Fitting a nanobody to a CMP/dCMP-type deaminase

A surface that mixes exposed leucines with serines and charged side chains poses a chemical problem: a binder must cover the greasy patches without stranding polar groups away from water. Here a nanobody faced such a site, spread over helices, strands and loops of a CMP/dCMP-type deaminase domain-containing protein from leotiomyceta. All structures and binding outcomes were predicted by computer, and none was measured.

Target sequence: MVQPNGPSKQGASEPSGLTPLTPAQLDQGASRCLALQASAQDLHLKRPFVAILLAPDNETQLMSSLSLSHVRHAECELARNAADNYSWDYLAGCTMVSTWEPCAMCAGTIYWAHIGRLVYIASEKTLQQLTGQGNSENLTLDLPCRQIFDAGQSKVEVIGPLTEGWEEKVAEDSRRYWSKHG

Starting nanobody: EVQLVESGGRLVRTGGSLRLSCAASGFTSSPDIMGWFRQAPGKEREVVAAILPLDGMAWHADFVKGRFTISRDNAKNTVYLQMNSLKPEDTAVYYCAAFVTVLEEPGKAETYWGQGTQVTVSS

The two are predicted to dock like this:
């Protein structure tokens, strides 16, 4: 007994997996994320780290998060909340956009949440250069998120750092925080 | 026209409770962050609590943790600050603020402020 052809769902054609990001969608997501980072800094809410979750349409913002403490990172908190609120299959079509490359802790959480794509604007190496070696406010962990994702049996599509001046915009916005905490 | 209207500020005794409200209207897109700030005479304005209205994630300043709670009612476009165990040092003008992303300018947000509501905590 074989079902050789999957059904065509003309009236319910929303894909369950990732669709490619257009350049305009990527720019829009990055712009929202940077605006949230800038606003969080104006509020003095802690470190300048934020993340948003995009629906499978690559445009609708479902959730957002910001860093709450040295272990409650924006990406981790967002991934946990997403897993509590959305099914595994739905999240496989979603995209997280973060202003900074996730650390190893956050990468593991994104992986286990089954979020299908990660976009990060600025790299961990750029953050280390901003904060300086041995900065007690940010003793960075040099283990790229891609190594975490590559070790997993399910795939996470990774885009980042962004080009066209995006990384520089995020770094410049963050400089006012790190210049005070250096 | 965008408006944020605070209400609920009044005189209360030490140990008392008070709830502030901030009603938002006129926004063409939902704010990304809403928050409560306070300013006591001779001091700089400081953040008390903030909320991301889309999913309800909330943050509270350390000096109010366990005493104040920010919350939202998205159907009414209203954010609340429940203030318990009030102390004389909580005396201030309390302001509501909203931050809205400007999609046409990368990294830009517009900030809107309410008029403020006075909270006075007596001995």

Residues are numbered sequentially along each chain, not by an antibody scheme. Each mutant was made from, and compared with, the best design so far, called the parent.

With T111K in the binder's CDR3, predicted binding improved over the parent. Threonine had made no lasting contact, whereas lysine just reached the target's D42. Attraction between opposite charges, which needs no tight packing, probably helped. This mutant became the parent.

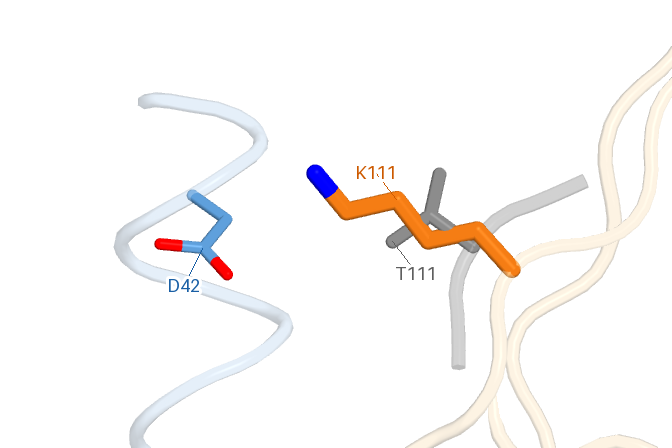
T111K beside target D42, with the old side chain in gray, the new one in orange and target residues in blue. Only one of the repeated predictions is pictured each time, with dashes for its possible hydrogen bonds; the text goes by what most predictions agree on, which may be fewer bonds.

Predicted affinity following A50E in CDR2 fell sharply. Alanine had rested against the target's L45, but with glutamate the binder could not be placed reliably. A larger, charged group presumably suited this hydrophobic spot poorly, and the parent was kept.

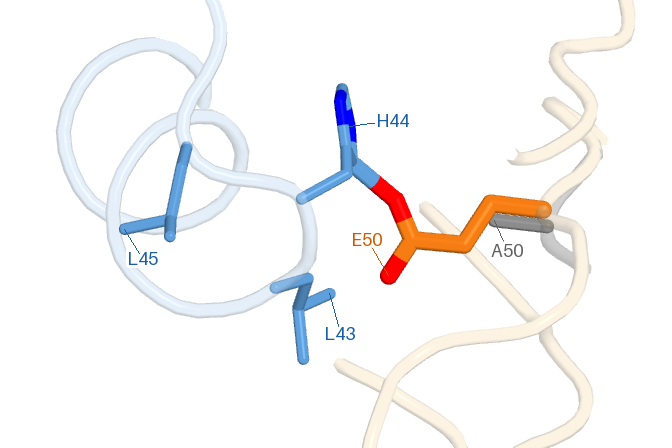
A50E with target L43, H44 and L45.

Under F99Y in CDR3, the modelled interface became stronger. Tyrosine preserved the ring's packing against the target's S39 and L43 and added contact with D42, including a hydrogen bond. That bond from the new hydroxyl likely outweighed the loss of contact between binder A50 and target L45. The mutation was carried forward.

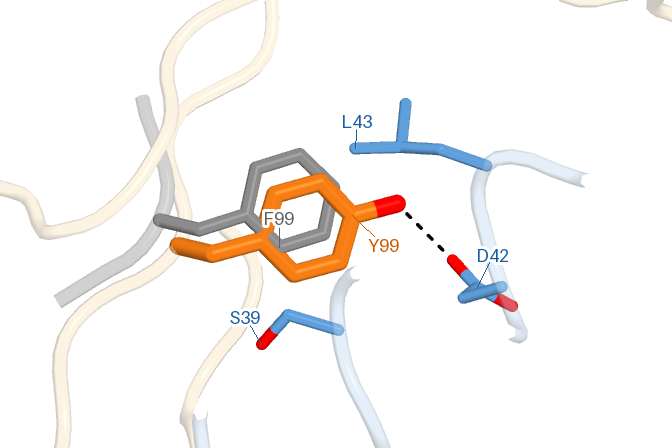
F99Y with target S39, D42 and L43.

Following M57R in CDR2 and K108I in CDR3, the complex showed impaired binding in the prediction. Methionine had lain across the target's S65, L66 and L68; arginine kept L68 and hydrogen-bonded to S65. Binder position 108 only grazed target A35 either way. Binder W59 picked up target L66, while binder L54 lost target M63. Reduced packing at position 57 may have mattered, but neither mutation was tested alone, and both were dropped.

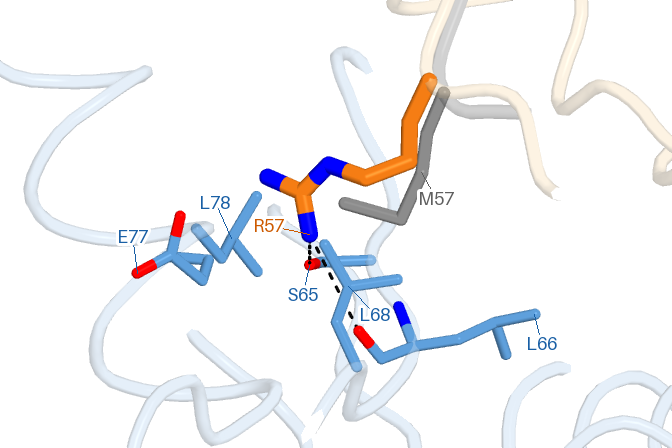
M57R with target S65, L66, L68, E77 and L78.

For L103R in CDR3, the computed verdict was worse binding. Leucine had leaned on the target's R32, so arginine put one positive charge beside another, a likely source of repulsion. Binder D55 gained hydrogen bonds to target S64, but binder L54 left target Q61 and M63. Leucine stayed.

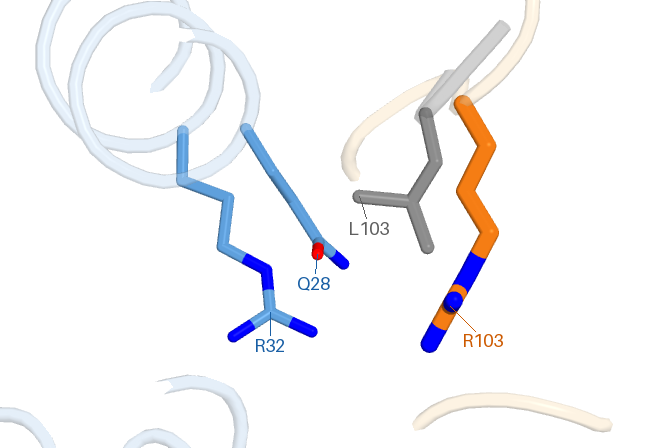
L103R with target Q28 and R32.

When M57V was introduced, predicted binding stayed about the same. The shorter valine held the target's L68 but gave up S65 and L66, while binder D55 gained packing and hydrogen bonds with target S64. These changes may have cancelled out, and the parent was retained.

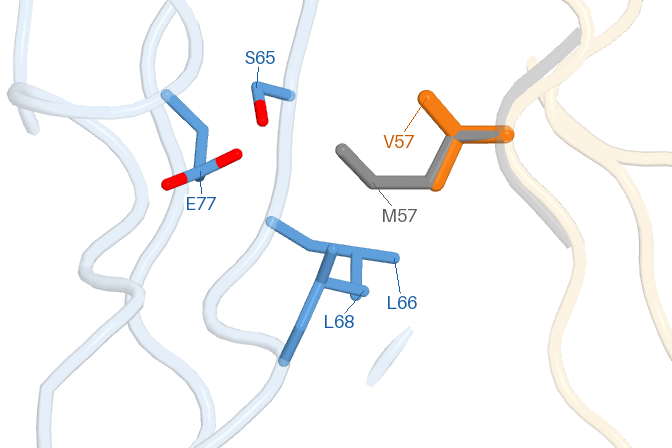
M57V with target S65, L66, L68 and E77.

With D55N and W59D together in CDR2, computed binding improved over the parent. Aspartate 55 had only skimmed the target strand from M63 to S65; asparagine settled against M63 and hydrogen-bonded to the S64 backbone. At position 59, tryptophan's contact with target L45 gave way to aspartate's contacts with K46 and L68, including a salt bridge to K46. Binder M57 lost target L66, and binder L103 lost target R32. Either new polar pairing could have driven the gain, and both mutations entered the parent.

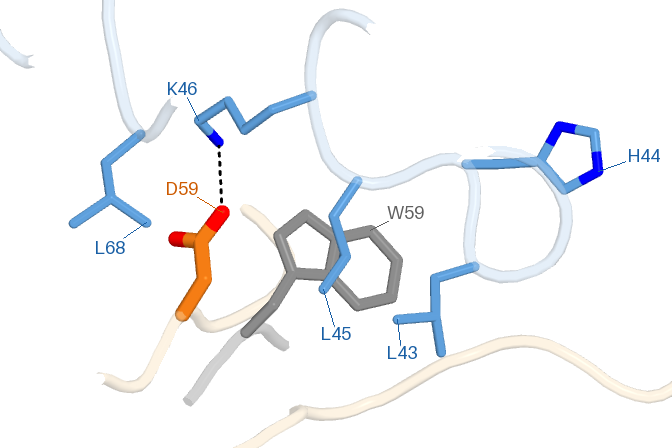
W59D with target L43, H44, L45, K46 and L68.

Predicted affinity following D32M in CDR1 was maintained. Aspartate had brushed the target's L36 and Q61, and methionine made fuller contact with A35 and L36. Binder I33 and L54 also gained packing, but binder T101 lost target A35. Added contact evidently did not guarantee a benefit, and the mutation was set aside.

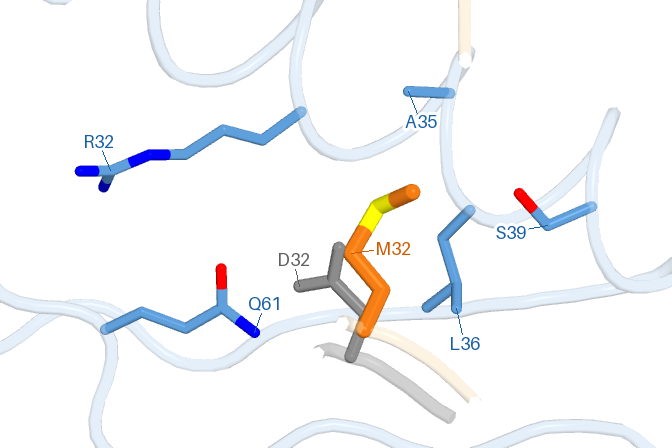
D32M with target R32, A35, L36, S39 and Q61.

Under L54V in CDR2 and Y99I in CDR3, the modelled interface became much weaker. Valine gave up leucine's hold on the target's Q61 and scarcely reached N81. Isoleucine kept target S39 and L43 but lost D42 and its hydrogen bond. Binder I33, V47 and A50 also shed contacts with that helix, although binder D32 and P106 gained others. Both shortened side chains may have contributed, and neither was kept.

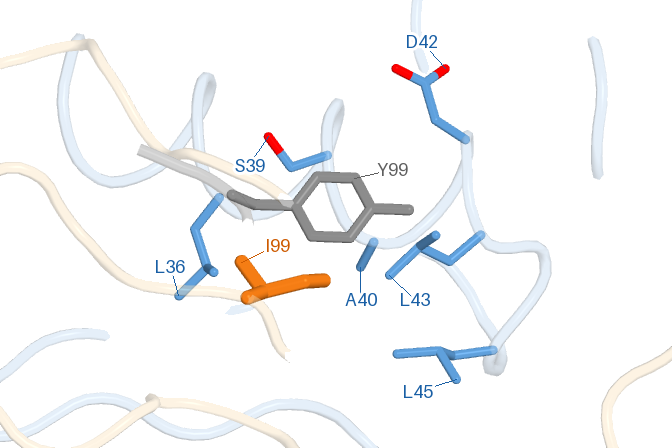
Y99I with target L36, S39, A40, D42, L43 and L45.

Following Y99M, the complex was predicted to bind less well. Methionine still covered the target's S39, D42 and L43 but had no hydroxyl to offer D42, and binder D59 lost its packing against target K46. Together with the earlier phenylalanine, this suggested that packing alone could not match tyrosine, which remained.

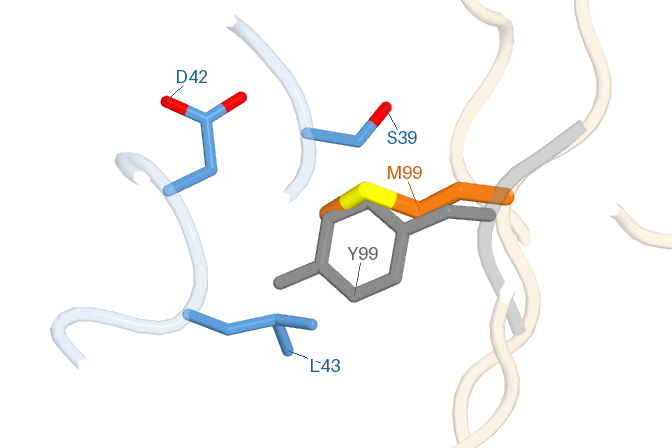
Y99M with target S39, D42 and L43.

For T101G with A109G, both in CDR3, the computed verdict was far worse binding. Threonine's packing against the target's A35 dwindled to a graze, and position 109 lost its light touch on target A35 and S39. Two glycines may also have made the loop floppier and costlier to order on binding. Their separate effects were unknown, and the pair was rejected.

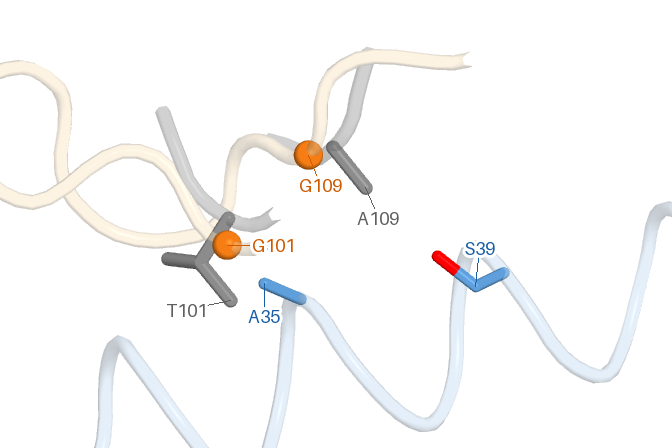
T101G and A109G with target A35 and S39.

When L52Q was introduced into CDR2, predicted binding weakened greatly. Leucine had lain along the target's S64, S65 and L66, whereas the mutant yielded no dependable bound arrangement. Glutamine is similar in size, so its polarity was the likelier problem. The parent stood.

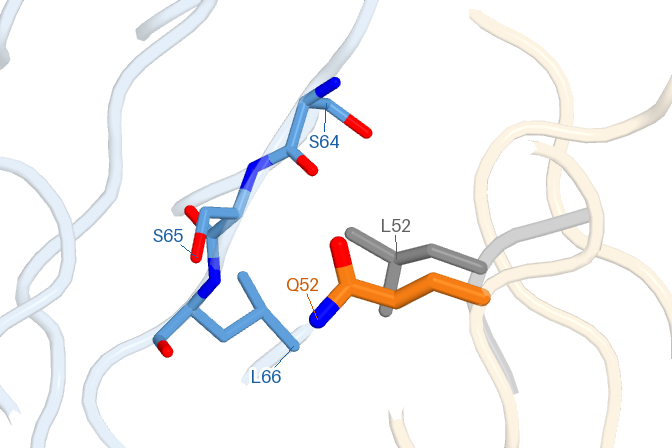
L52Q with target S64, S65 and L66.

With G107D in CDR3, computed binding deteriorated markedly. Glycine's backbone had hydrogen-bonded to the target's S31; aspartate lost that bond and made only glancing contact with S31 and A35. Binder L54 also left target Q61. Having no side chain may have let the loop approach the helix closely, and glycine was retained.

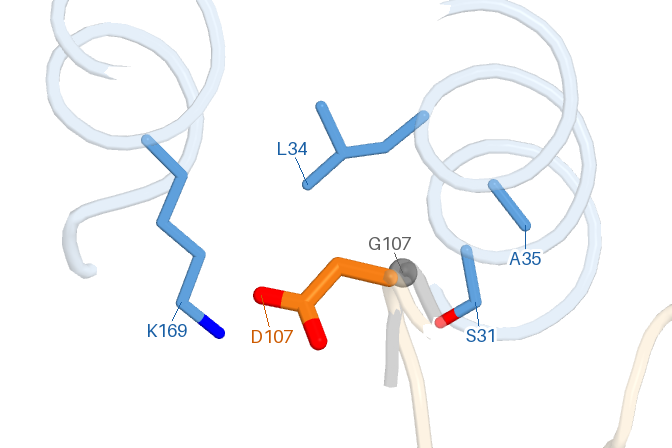
G107D with target S31, L34, A35 and K169.

Predicted affinity following G107F decreased. The backbone bond to the target's S31 again disappeared, but the ring nestled against L34, W166 and K169. That packing plausibly softened the loss relative to aspartate without repaying it, so the parent was unchanged.

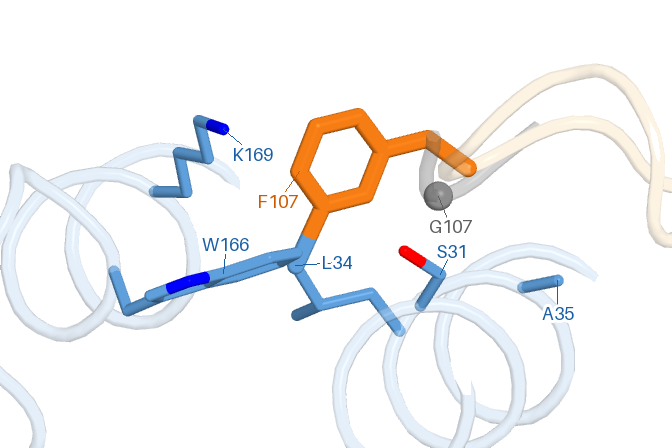
G107F with target S31, L34, A35, W166 and K169.

Under Y99D, the modelled interface became weaker. Aspartate touched and hydrogen-bonded to the target's S39, but abandoned L43 and set a negative charge near D42. Binder I33 also lost target L36 and S39. Trading tyrosine's bond and packing for repulsion probably explained the decline, and the mutant was discarded.

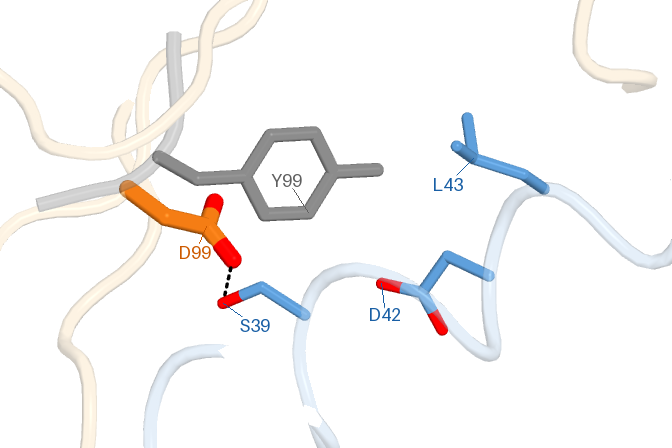
Y99D with target S39, D42 and L43.

Following G107E, the complex showed severely impaired binding in the prediction. Glutamate only brushed the target's A38 and K169, and the backbone bond to S31 vanished, as did the bond from binder Y99 to target D42. Binder P106 gained contact with target S31, apparently to little avail. Every replacement tried at position 107 had broken the same backbone bond, and glycine stayed.

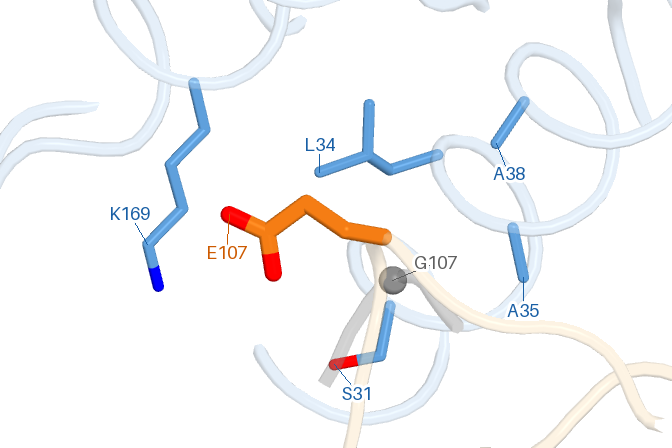
G107E with target S31, L34, A35, A38 and K169.

For I33L in CDR1, the computed verdict was improved binding. Leucine kept the target's S39 and L43 but lost L36, so its own contacts did not explain the gain. Binder L54 now reached target L62 and binder L103 regained target R32, perhaps because the nanobody sat a little differently. The mutation was kept.

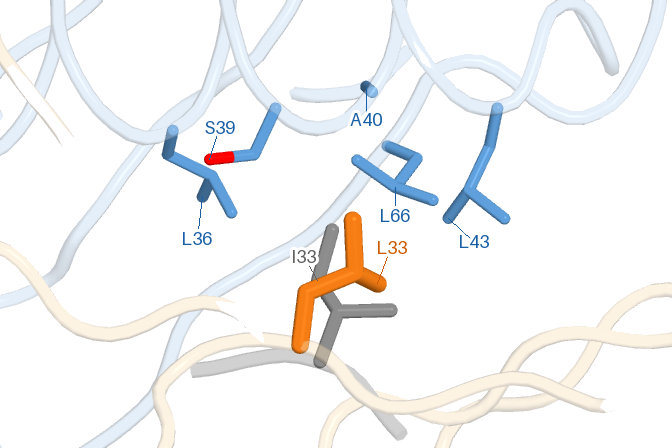
I33L with target L36, S39, A40, L43 and L66.

The best design overall combined I33L, D55N, W59D, F99Y and T111K. It was predicted to bind far better than the starting nanobody, and its interface was modelled with confidence.

Final nanobody: EVQLVESGGRLVRTGGSLRLSCAASGFTSSPDLMGWFRQAPGKEREVVAAILPLNGMADHADFVKGRFTISRDNAKNTVYLQMNSLKPEDTAVYYCAAYVTVLEEPGKAEKYWGQGTQVTVSS

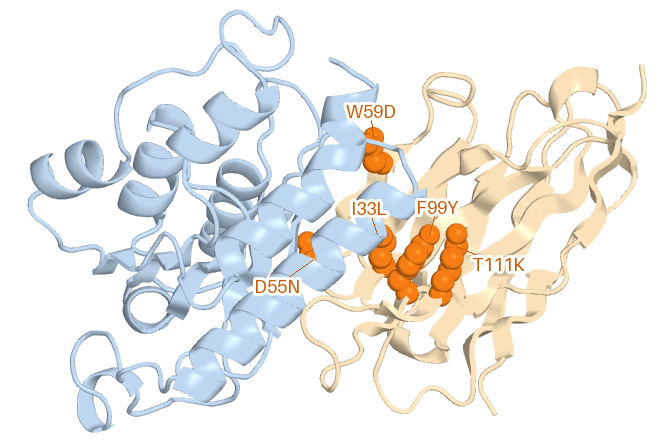
The whole final complex, with the target in pale blue, the binder in pale orange and side chains that differ from the start as orange spheres.

Taken together, the predictions favored a hydrophobic core edged with matched polar groups. Binder L33, F37 and V47 gathered around target L43, joined by tyrosine at position 99, whose hydroxyl bonded to target D42. A positive side chain suited position 111, where lysine formed a salt bridge with D42 in the final model. Along the target strand, the favored arrangement had leucines at binder positions 52 and 54, with N55 and D59 supported only as a pair. In the final model N55 bonded to the backbone of target S64, and D59 lay against target K46 and L68. In CDR3, the predictions preferred glycine at 107 for its backbone bond to target S31, and leucine at 103 beside target R32.

Binder positions 32 and 57 tolerated methionine and valine, respectively, without benefit. The predictions disfavored glutamate at 50, glutamine at 52, like charges facing target R32 or D42, every alternative tried at 99 and 107, and trimming T101 and A109 together to glycine.